# Reshaping a minibinder against a bacterial peptidase A2 domain-containing protein

The starting design is a helical minibinder of 93 residues that rests mainly its third and fourth helices against the target, a bacterial peptidase A2 domain-containing protein.

Target sequence: MQIELEAPPATASRVFAEPPVWQAMLDRHCELFTEMIPGSAVGFVPRTGSGIQPGKHVAGLVDSGSDVAMMRWMADGSGMVASVEPYPGFQGARVDLLFVADDVALAVMHASLDGDTLSSIKRLIRQGNIMFFVLRTKFELQDAGYEEFLDTLGLAFLGACR

Starting binder: DDDDDDDDDFKEIIEEIIETLEEEVESKEDSEEGKRLKEEIRELLDKLQEKKKDSWPFEVNVDVMKKQLALNGLEILLFNLELYLEVYGDDSQ

The predicted pose of the binder on its target:
């Protein structure tokens, strides 16, 4: 067991549960994602522990060269695939939505991974423990098939067809 | 993070967003797009004034919104503000 040299960006993965655990949760909800255009993606980043502090300091969130990890859920036509990668900032992340979770949100999400995780995320968004940023227009999200997923999270205000 | 400064920061953020939106609309005043944006901005301002005391349980960051405006444009920023009103405002209907 000589992999100490491999102590690579373990910090990038330490914030989130292992991708296979997230993947099992996403697979249970795959019907929400089958309508999404492949390549559609959402990202999760931690609010703390990355050099991003509450208030006015957001360099790590927007222009990141920091140690912030991002969990990505990316549509592949049959569901979402979970992965974790370094966060490169709004533009480099290539996500349609970005969620920023505080420590409470991370703990609650992880505790709910074998149960009703999406309902927990909806509540965390409403409570402000998860901030969100939409990086596409309403029409682009509608066209990409986000409607049921966003409705599940309490973000069902894509009224292009209304 | 304590909430004693949140109201002042929130108001400053909203005022700065309003100033940014007004500046963007002024630059497009003579176009069909500028007229639509002006109407959307007026409607958002009315809703924001109605809901601002009751609505935001989290810190909203001006620098992130300014970067979002610069990278993604006004339409996406307005959509974010509309969503924040729907999610965090009391039932406005």
């Amino acid at each position: 067991m000589q992999i100490e040299l491999e102590a690579p960006p373990a910090t990038a993965s330490r914030v989130f549960a292992e991708p296979p655990v997230w993947q099992a949760m996403l697979d249970r909800h795959c019907e929400l994602f089958t309508e999404m255009i492949p390549g559609s993606a959402v990202g999760f980043v931690p609010r703390t522990g990355s050099g991003i502090q509450p208030g006015k300091h957001v360099a790590g969130l927007v222009d990141s060269g920091s140690d912030v990890a991002m969990m990505r859920w990316m549509a592949d036509g049959s569901g979402m695939v979970a992965s974790v990668e370094p966060y490169p900032g709004f533009q480099g992340a290539r996500v349609d939505l970005l969620f920023v979770a505080d420590d409470v949100a991370l703990a609650v999400m992880h505790a709910s991974l074998d149960g009703d995780t999406l309902s927990s995320i909806k509540r965390l968004i409403r409570q402000g423990n998860i901030m969100f940023f939409v990086l596409r227009t309403k029409f682009e999200l509608q066209d990409a098939g986000y409607e049921e997923f966003l409705d599940t999270l309490g973000l069902a205000f894509l009224g292009a067809c209304r | 993070d304590d909430d004693d400064d949140d109201d002042d920061d929130f108001k400053e953020i909203i005022e700065e967003i309003i100033e940014t939106l007004e500046e963007e609309v002024e630059s497009k005043e003579d176009s069909e797009e500028g007229k639509r944006l002006k109407e959307e901005i007026r409607e958002l301002l009315d809703k924001l004034q109605e809901k601002k005391k009751d609505s935001w349980p989290f810190e909203v960051n001006v620098d992130v919104m300014k970067k979002q405006l610069a990278l993604n444009g006004l339409e996406i920023l307005l959509f974010n503000l509309e969503l924040y009103l729907e999610v965090y405002g009391d039932d406005s209907q």

Helix 3 sets V64 among target V58, V62, F90 and F133, while its K67 forms a salt bridge with target D63. Helix 4 follows target residues 132–138, where binder I76, F79 and L83 supply nonpolar contact and binder N80 and Y84 hydrogen-bond to the backbone of a strand.

All structures and outcomes here are computed, not measured. Each mutant is made from, and compared with, the best design so far, called the parent sequence.

## Q68L/L83R

Q: What does Q68L in helix 3 do alongside L83R in helix 4?

A: The mutant underperforms in silico and is dropped. Binder L68 still meets target F90 but cannot make glutamine's hydrogen bond to the V134 backbone. Binder R83 trades packing against target V134 for a hydrogen bond to the A156 backbone, and its charge may sit poorly beside target F132 and F157.

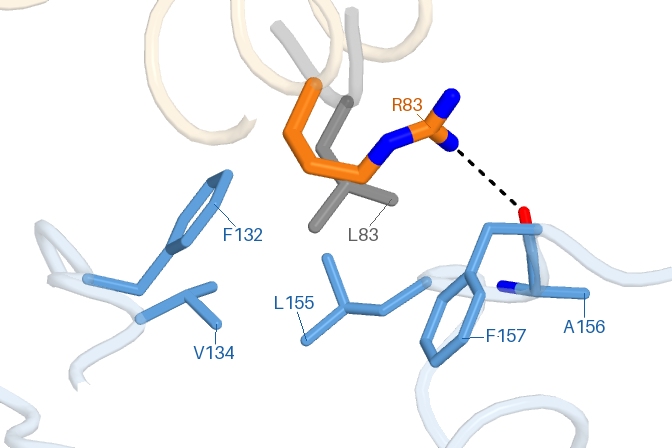
L83R near target F132, V134, A156 and F157, with the old side chain gray, the new one orange and target residues blue. Throughout, dashed lines are the polar contacts of just the one model drawn; only those that persist from model to model count as bonds in the text.

## D63E/L83N/Y84D

Q: How does the binder take D63E in helix 3 with L83N/Y84D in helix 4?

A: The calculation strongly disfavors it and finds no reliable placement, so the parent sequence stays. Binder D63 only grazes target V58, but L83 and Y84 both cover target F132. Small polar replacements probably cover that ring poorly.

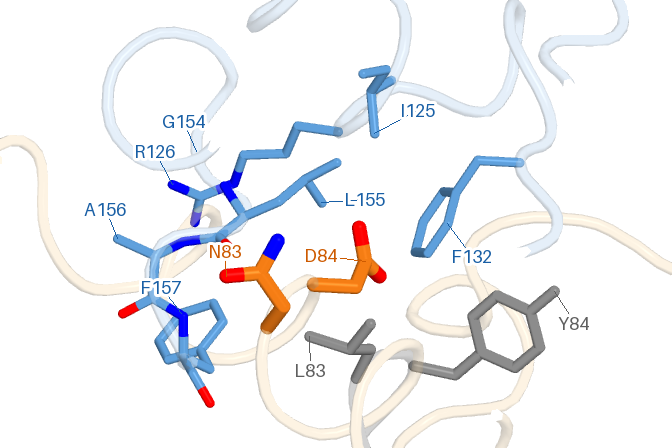
An overlay of Y84D and L83N near target I125, R126, F132 and F157.

## N80K/Y84F/E86Y

Q: What follows from N80K/Y84F/E86Y, all in helix 4?

A: This is a far poorer predicted binder, with no dependable pose, and it is discarded. Binder E86 has little contact to lose. Replacing N80 and Y84, however, removes the amide and hydroxyl that bond to the backbone of target V134 and F132, a plausible cause.

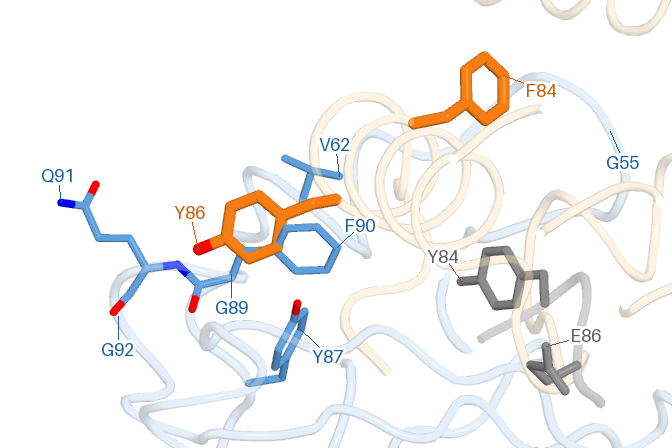
An overlay of E86Y and Y84F, with target V62, Y87, F90 and Q91.

## P57T/N61M

Q: And if helix 3 receives P57T/N61M?

A: The pair is predicted to strengthen binding and enters the parent sequence. Binder residue 57 moves from target Q127 and G128 to M131, while residue 61 leaves target V58 and just brushes F133. The pose shifts, bringing binder W56 against target R47, I52 and P54 and breaking the salt bridge from binder D9 to target K56. The newly seated tryptophan may explain the gain.

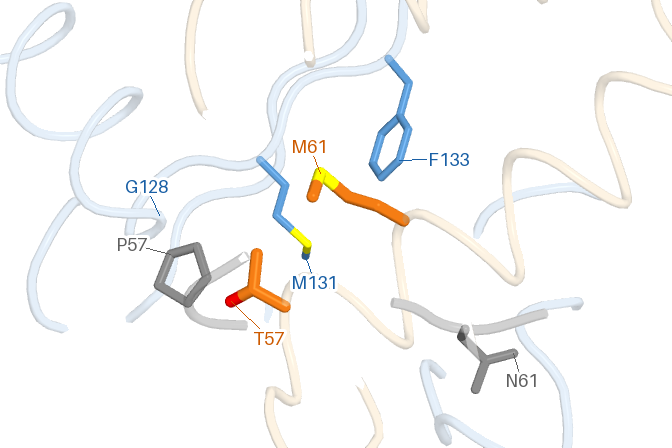
An overlay of P57T and N61M near target G128, M131 and F133.

## T57E/I76Y/F79M

Q: How does T57E in helix 3 combine with I76Y/F79M in helix 4?

A: Affinity is expected to fall sharply, and none is kept. In the parent sequence, T57 meets target M131, I76 lies along target loop residues 135–137, and F79 nestles among target V134, T137, K138, L141 and F157. The new shapes may spoil that fit, though the mutant's position is too uncertain to tell.

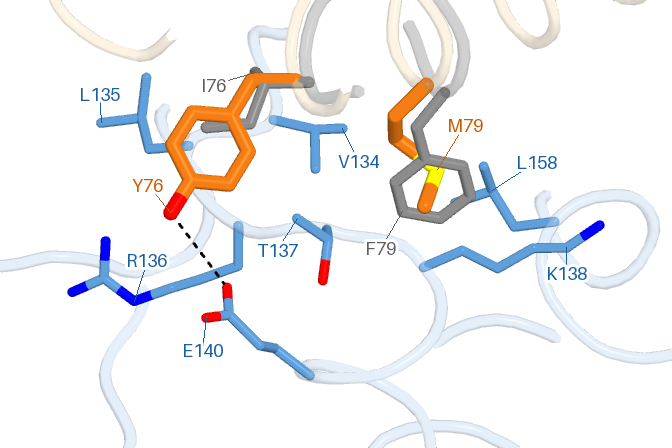
F79M and I76Y beside target V134 through K138.

## E75Q/Y84R

Q: What comes of shifting the charge of helix 4 with E75Q/Y84R?

A: The mutant underperforms badly in silico and is set aside. Binder Q75 largely slips off target T137, and binder K67 loses its salt bridge to target D63. Binder R84 retains the packing and backbone hydrogen bond at target F132 and adds contact with F133, so preserving that bond is apparently not enough.

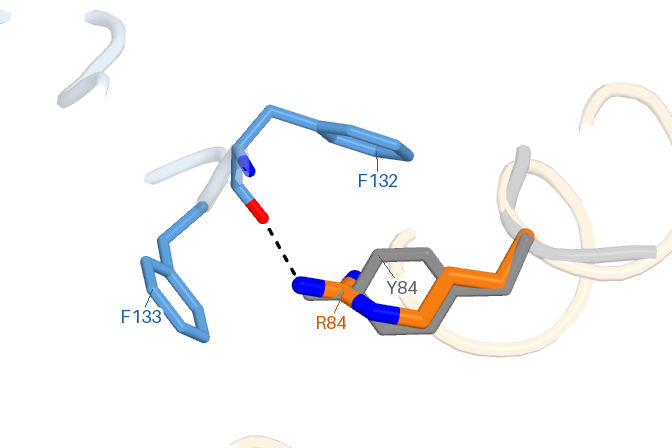
Y84R beside target F132 and F133.

## F79E/N80F/Y84W

Q: Where does F79E/N80F/Y84W in helix 4 lead?

A: It is predicted to weaken binding greatly, leaving the parent sequence in place. No convincing complex emerges. Binder E79 would bring charge to a largely nonpolar patch, F80 lacks the amide that bonds to target V134, and W84 may crowd target F132.

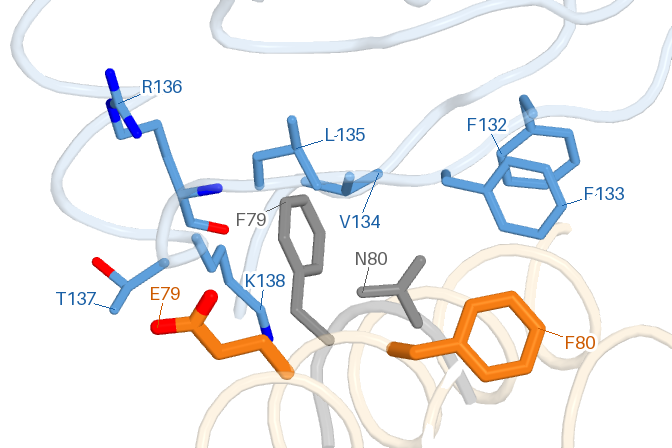
An overlay of F79E and N80F along target F132 through K138.

## V64I/F79W/N80L

Q: What about V64I in helix 3 with F79W/N80L in helix 4?

A: This set is heavily disfavored by the calculation and is not retained. Its docking is unresolved, but binder V64 and F79 already occupy hydrophobic patches that larger side chains might overfill. Binder L80 also gives up the side-chain hydrogen bond to target V134.

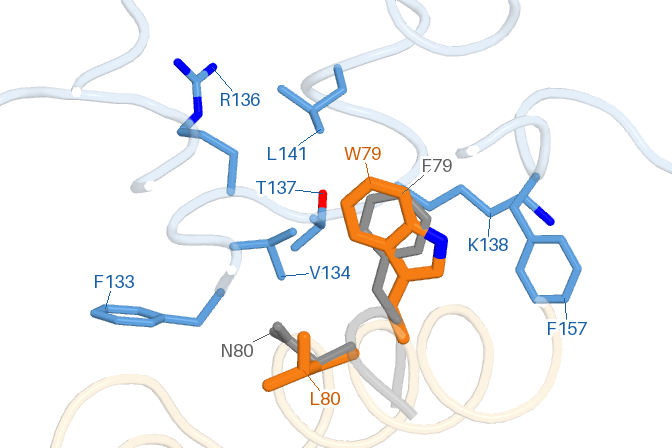
F79W and N80L near target V134, K138, L141 and F157.

## I76R/F79N/E86D

Q: How does helix 4 respond to I76R/F79N/E86D?

A: A much poorer predicted binder results, without a trustworthy pose, and the parent sequence stands. Binder E86 only skims target R126 and A156. The likelier cost is exchanging hydrophobic I76 and F79 for polar residues along target V134 through K138.

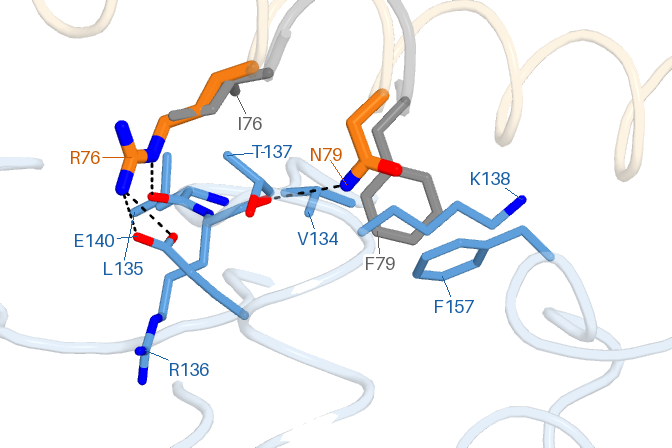
F79N and I76R near target V134 through K138 and F157.

## E59K/Q68M/E86N

Q: What happens with E59K/Q68M in helix 3 and E86N in helix 4?

A: The mutant outperforms the parent sequence in silico and takes its place. Binder K59 rests more fully on target P54, while N86 stays marginal near target A156. Binder M68 loses the hydrogen bond to target V134 and lightly touches F90, V134 and L135. That bond thus seems dispensable, which casts more suspicion on L83R in the earlier Q68L/L83R.

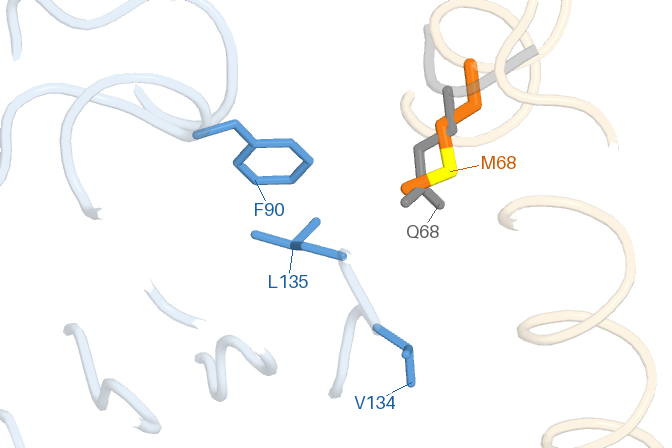
Q68M beside target F90, V134 and L135.

## V60A/F79I/Y84F

Q: What is the effect of trimming side chains in both contact helices with V60A/F79I/Y84F?

A: It is expected to reduce affinity substantially and is not adopted. Binder A60 no longer reaches target I52, and I79 loses target T137 and L141. Binder F84 still lies against target F132 but lacks the hydroxyl for the backbone bond. Any of these losses could contribute.

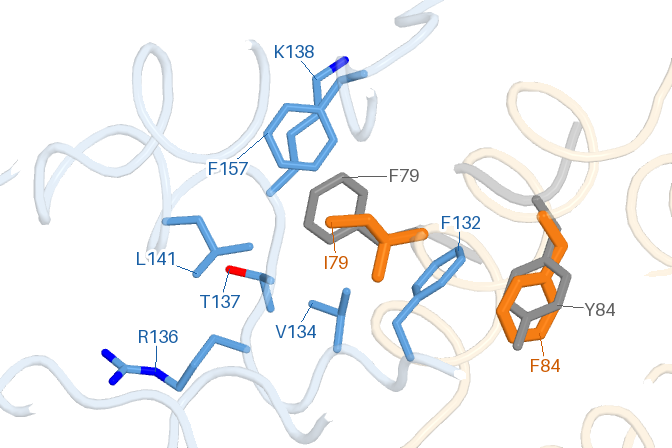
F79I and Y84F near target F132, V134, T137 and L141.

## D63G/I76V/F79D

Q: How does the binder fare with D63G in helix 3 and I76V/F79D in helix 4?

A: The calculation disfavors it, so the parent sequence continues. Binder G63 loses a hydrogen bond to the target G55 backbone and most contact with V58, whereas V76 preserves isoleucine's contacts. Binder D79 bonds to the target K138 backbone but leaves V134 and L141, possibly a poor exchange for nonpolar packing.

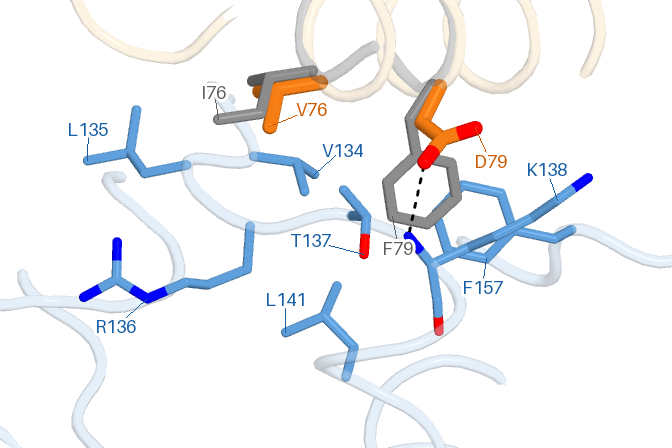
F79D and I76V near target V134, T137, K138 and L141.

## I14V/L45F/Y88W

Q: What do I14V/L45F/Y88W, in helices 1, 2 and 4, do together?

A: They are expected to enhance affinity, and all are carried forward. Binder positions 14 and 45 have no lasting target contact before or after. W88 gives up tyrosine's hydrogen bond to the target I125 backbone and its packing against R126 and F132. Meanwhile binder M65 and M68 gain target F133, and binder V87 gains target I125. The replaced residues' own contacts do not explain the benefit, which may be indirect.

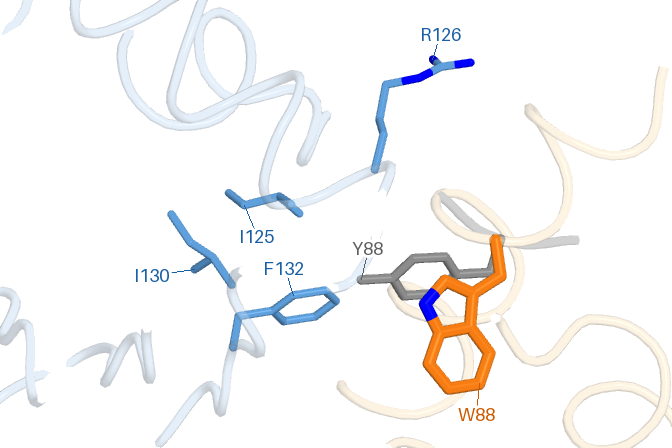
Y88W near target I125, R126 and F132.

## W56Y/V60S

Q: Suppose helix 3 takes W56Y/V60S?

A: Binding is predicted to weaken markedly, and the mutant is dropped. Binder Y56 keeps target P54 but loses R47 and I52, and polar S60 only grazes target I52 and M131. Binder D90 also loses a salt bridge to target R126. Although binder W88 now engages target I125, R126 and F132, this apparently cannot offset the thinner packing of helix 3.

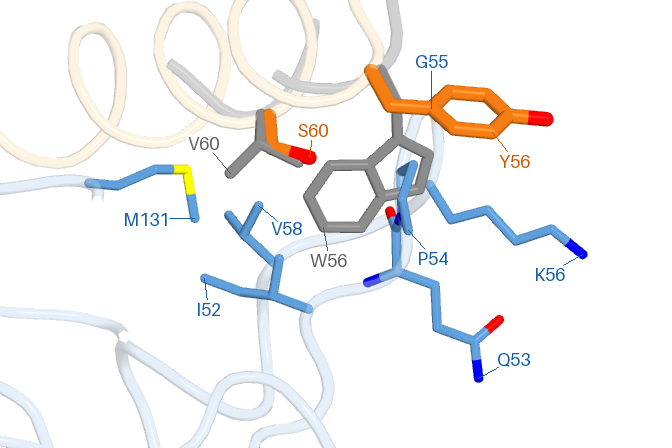
W56Y and V60S near target I52, P54, V58 and M131.

## D1S/L71Q/F79L

Q: What results from D1S at the N-terminus, L71Q in helix 3 and F79L in helix 4?

A: The mutant underperforms by a wide margin in silico and is not kept. It has no well-defined placement. In the parent sequence, D1 makes no stable contact and L71 only brushes target V62 and Q91, so losing the F79 ring is the likeliest cause.

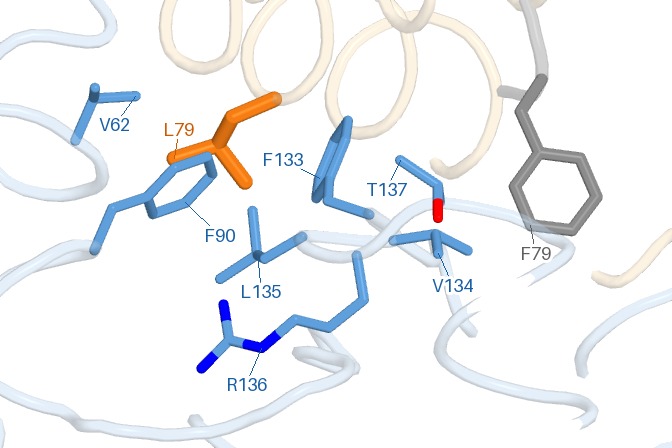
An overlay of F79L, with target V62, F90 and F133 through T137.

## The resulting design

The best design overall is: DDDDDDDDDFKEIVEEIIETLEEEVESKEDSEEGKRLKEEIRELFDKLQEKKKDSWTFKVMVDVMKKMLALNGLEILLFNLELYLNVWGDDSQ

It carries I14V/L45F/P57T/E59K/N61M/Q68M/E86N/Y88W and is a far better predicted binder than the start.

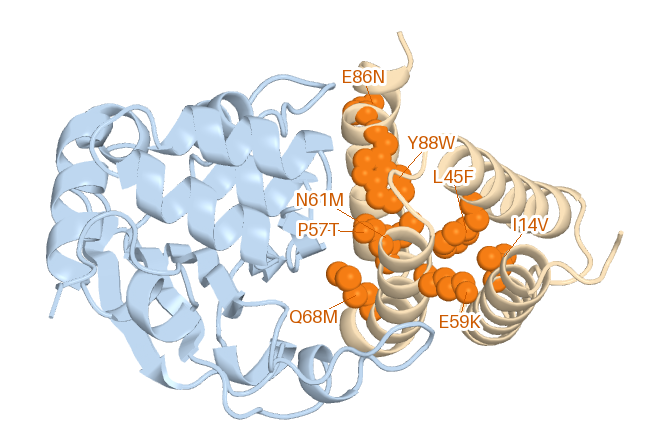
The whole final complex, with the target pale blue, the binder pale orange and side chains that differ from the start as orange spheres.

## What this target wants

Because replacements always come in groups, each position's role is an inference. On binder helix 4, the predictions favor phenylalanine at 79, against target V134, L141 and F157, with N80 and Y84 bonding to the backbone of target V134 and F132. Every mutant that alters one of these binder residues fares worse. Aliphatic side chains at binder 76 and 83 suit the target's 135–137 loop and F132, respectively.

On helix 3, the predictions favor broad nonpolar coverage: W56 and V60 around target I52, and V64, M65 and M68 around target F133. Binder K67, E82 and D90 add modelled salt bridges to target D63, K138 and R126, though none is tested by replacement.

Binder positions 57, 59, 61, 68, 86 and 88 leave room for change. The calculations argue against shrinking the side chains at 56 and 60, making 83 polar, or replacing F79, N80 or Y84, even with close chemical relatives.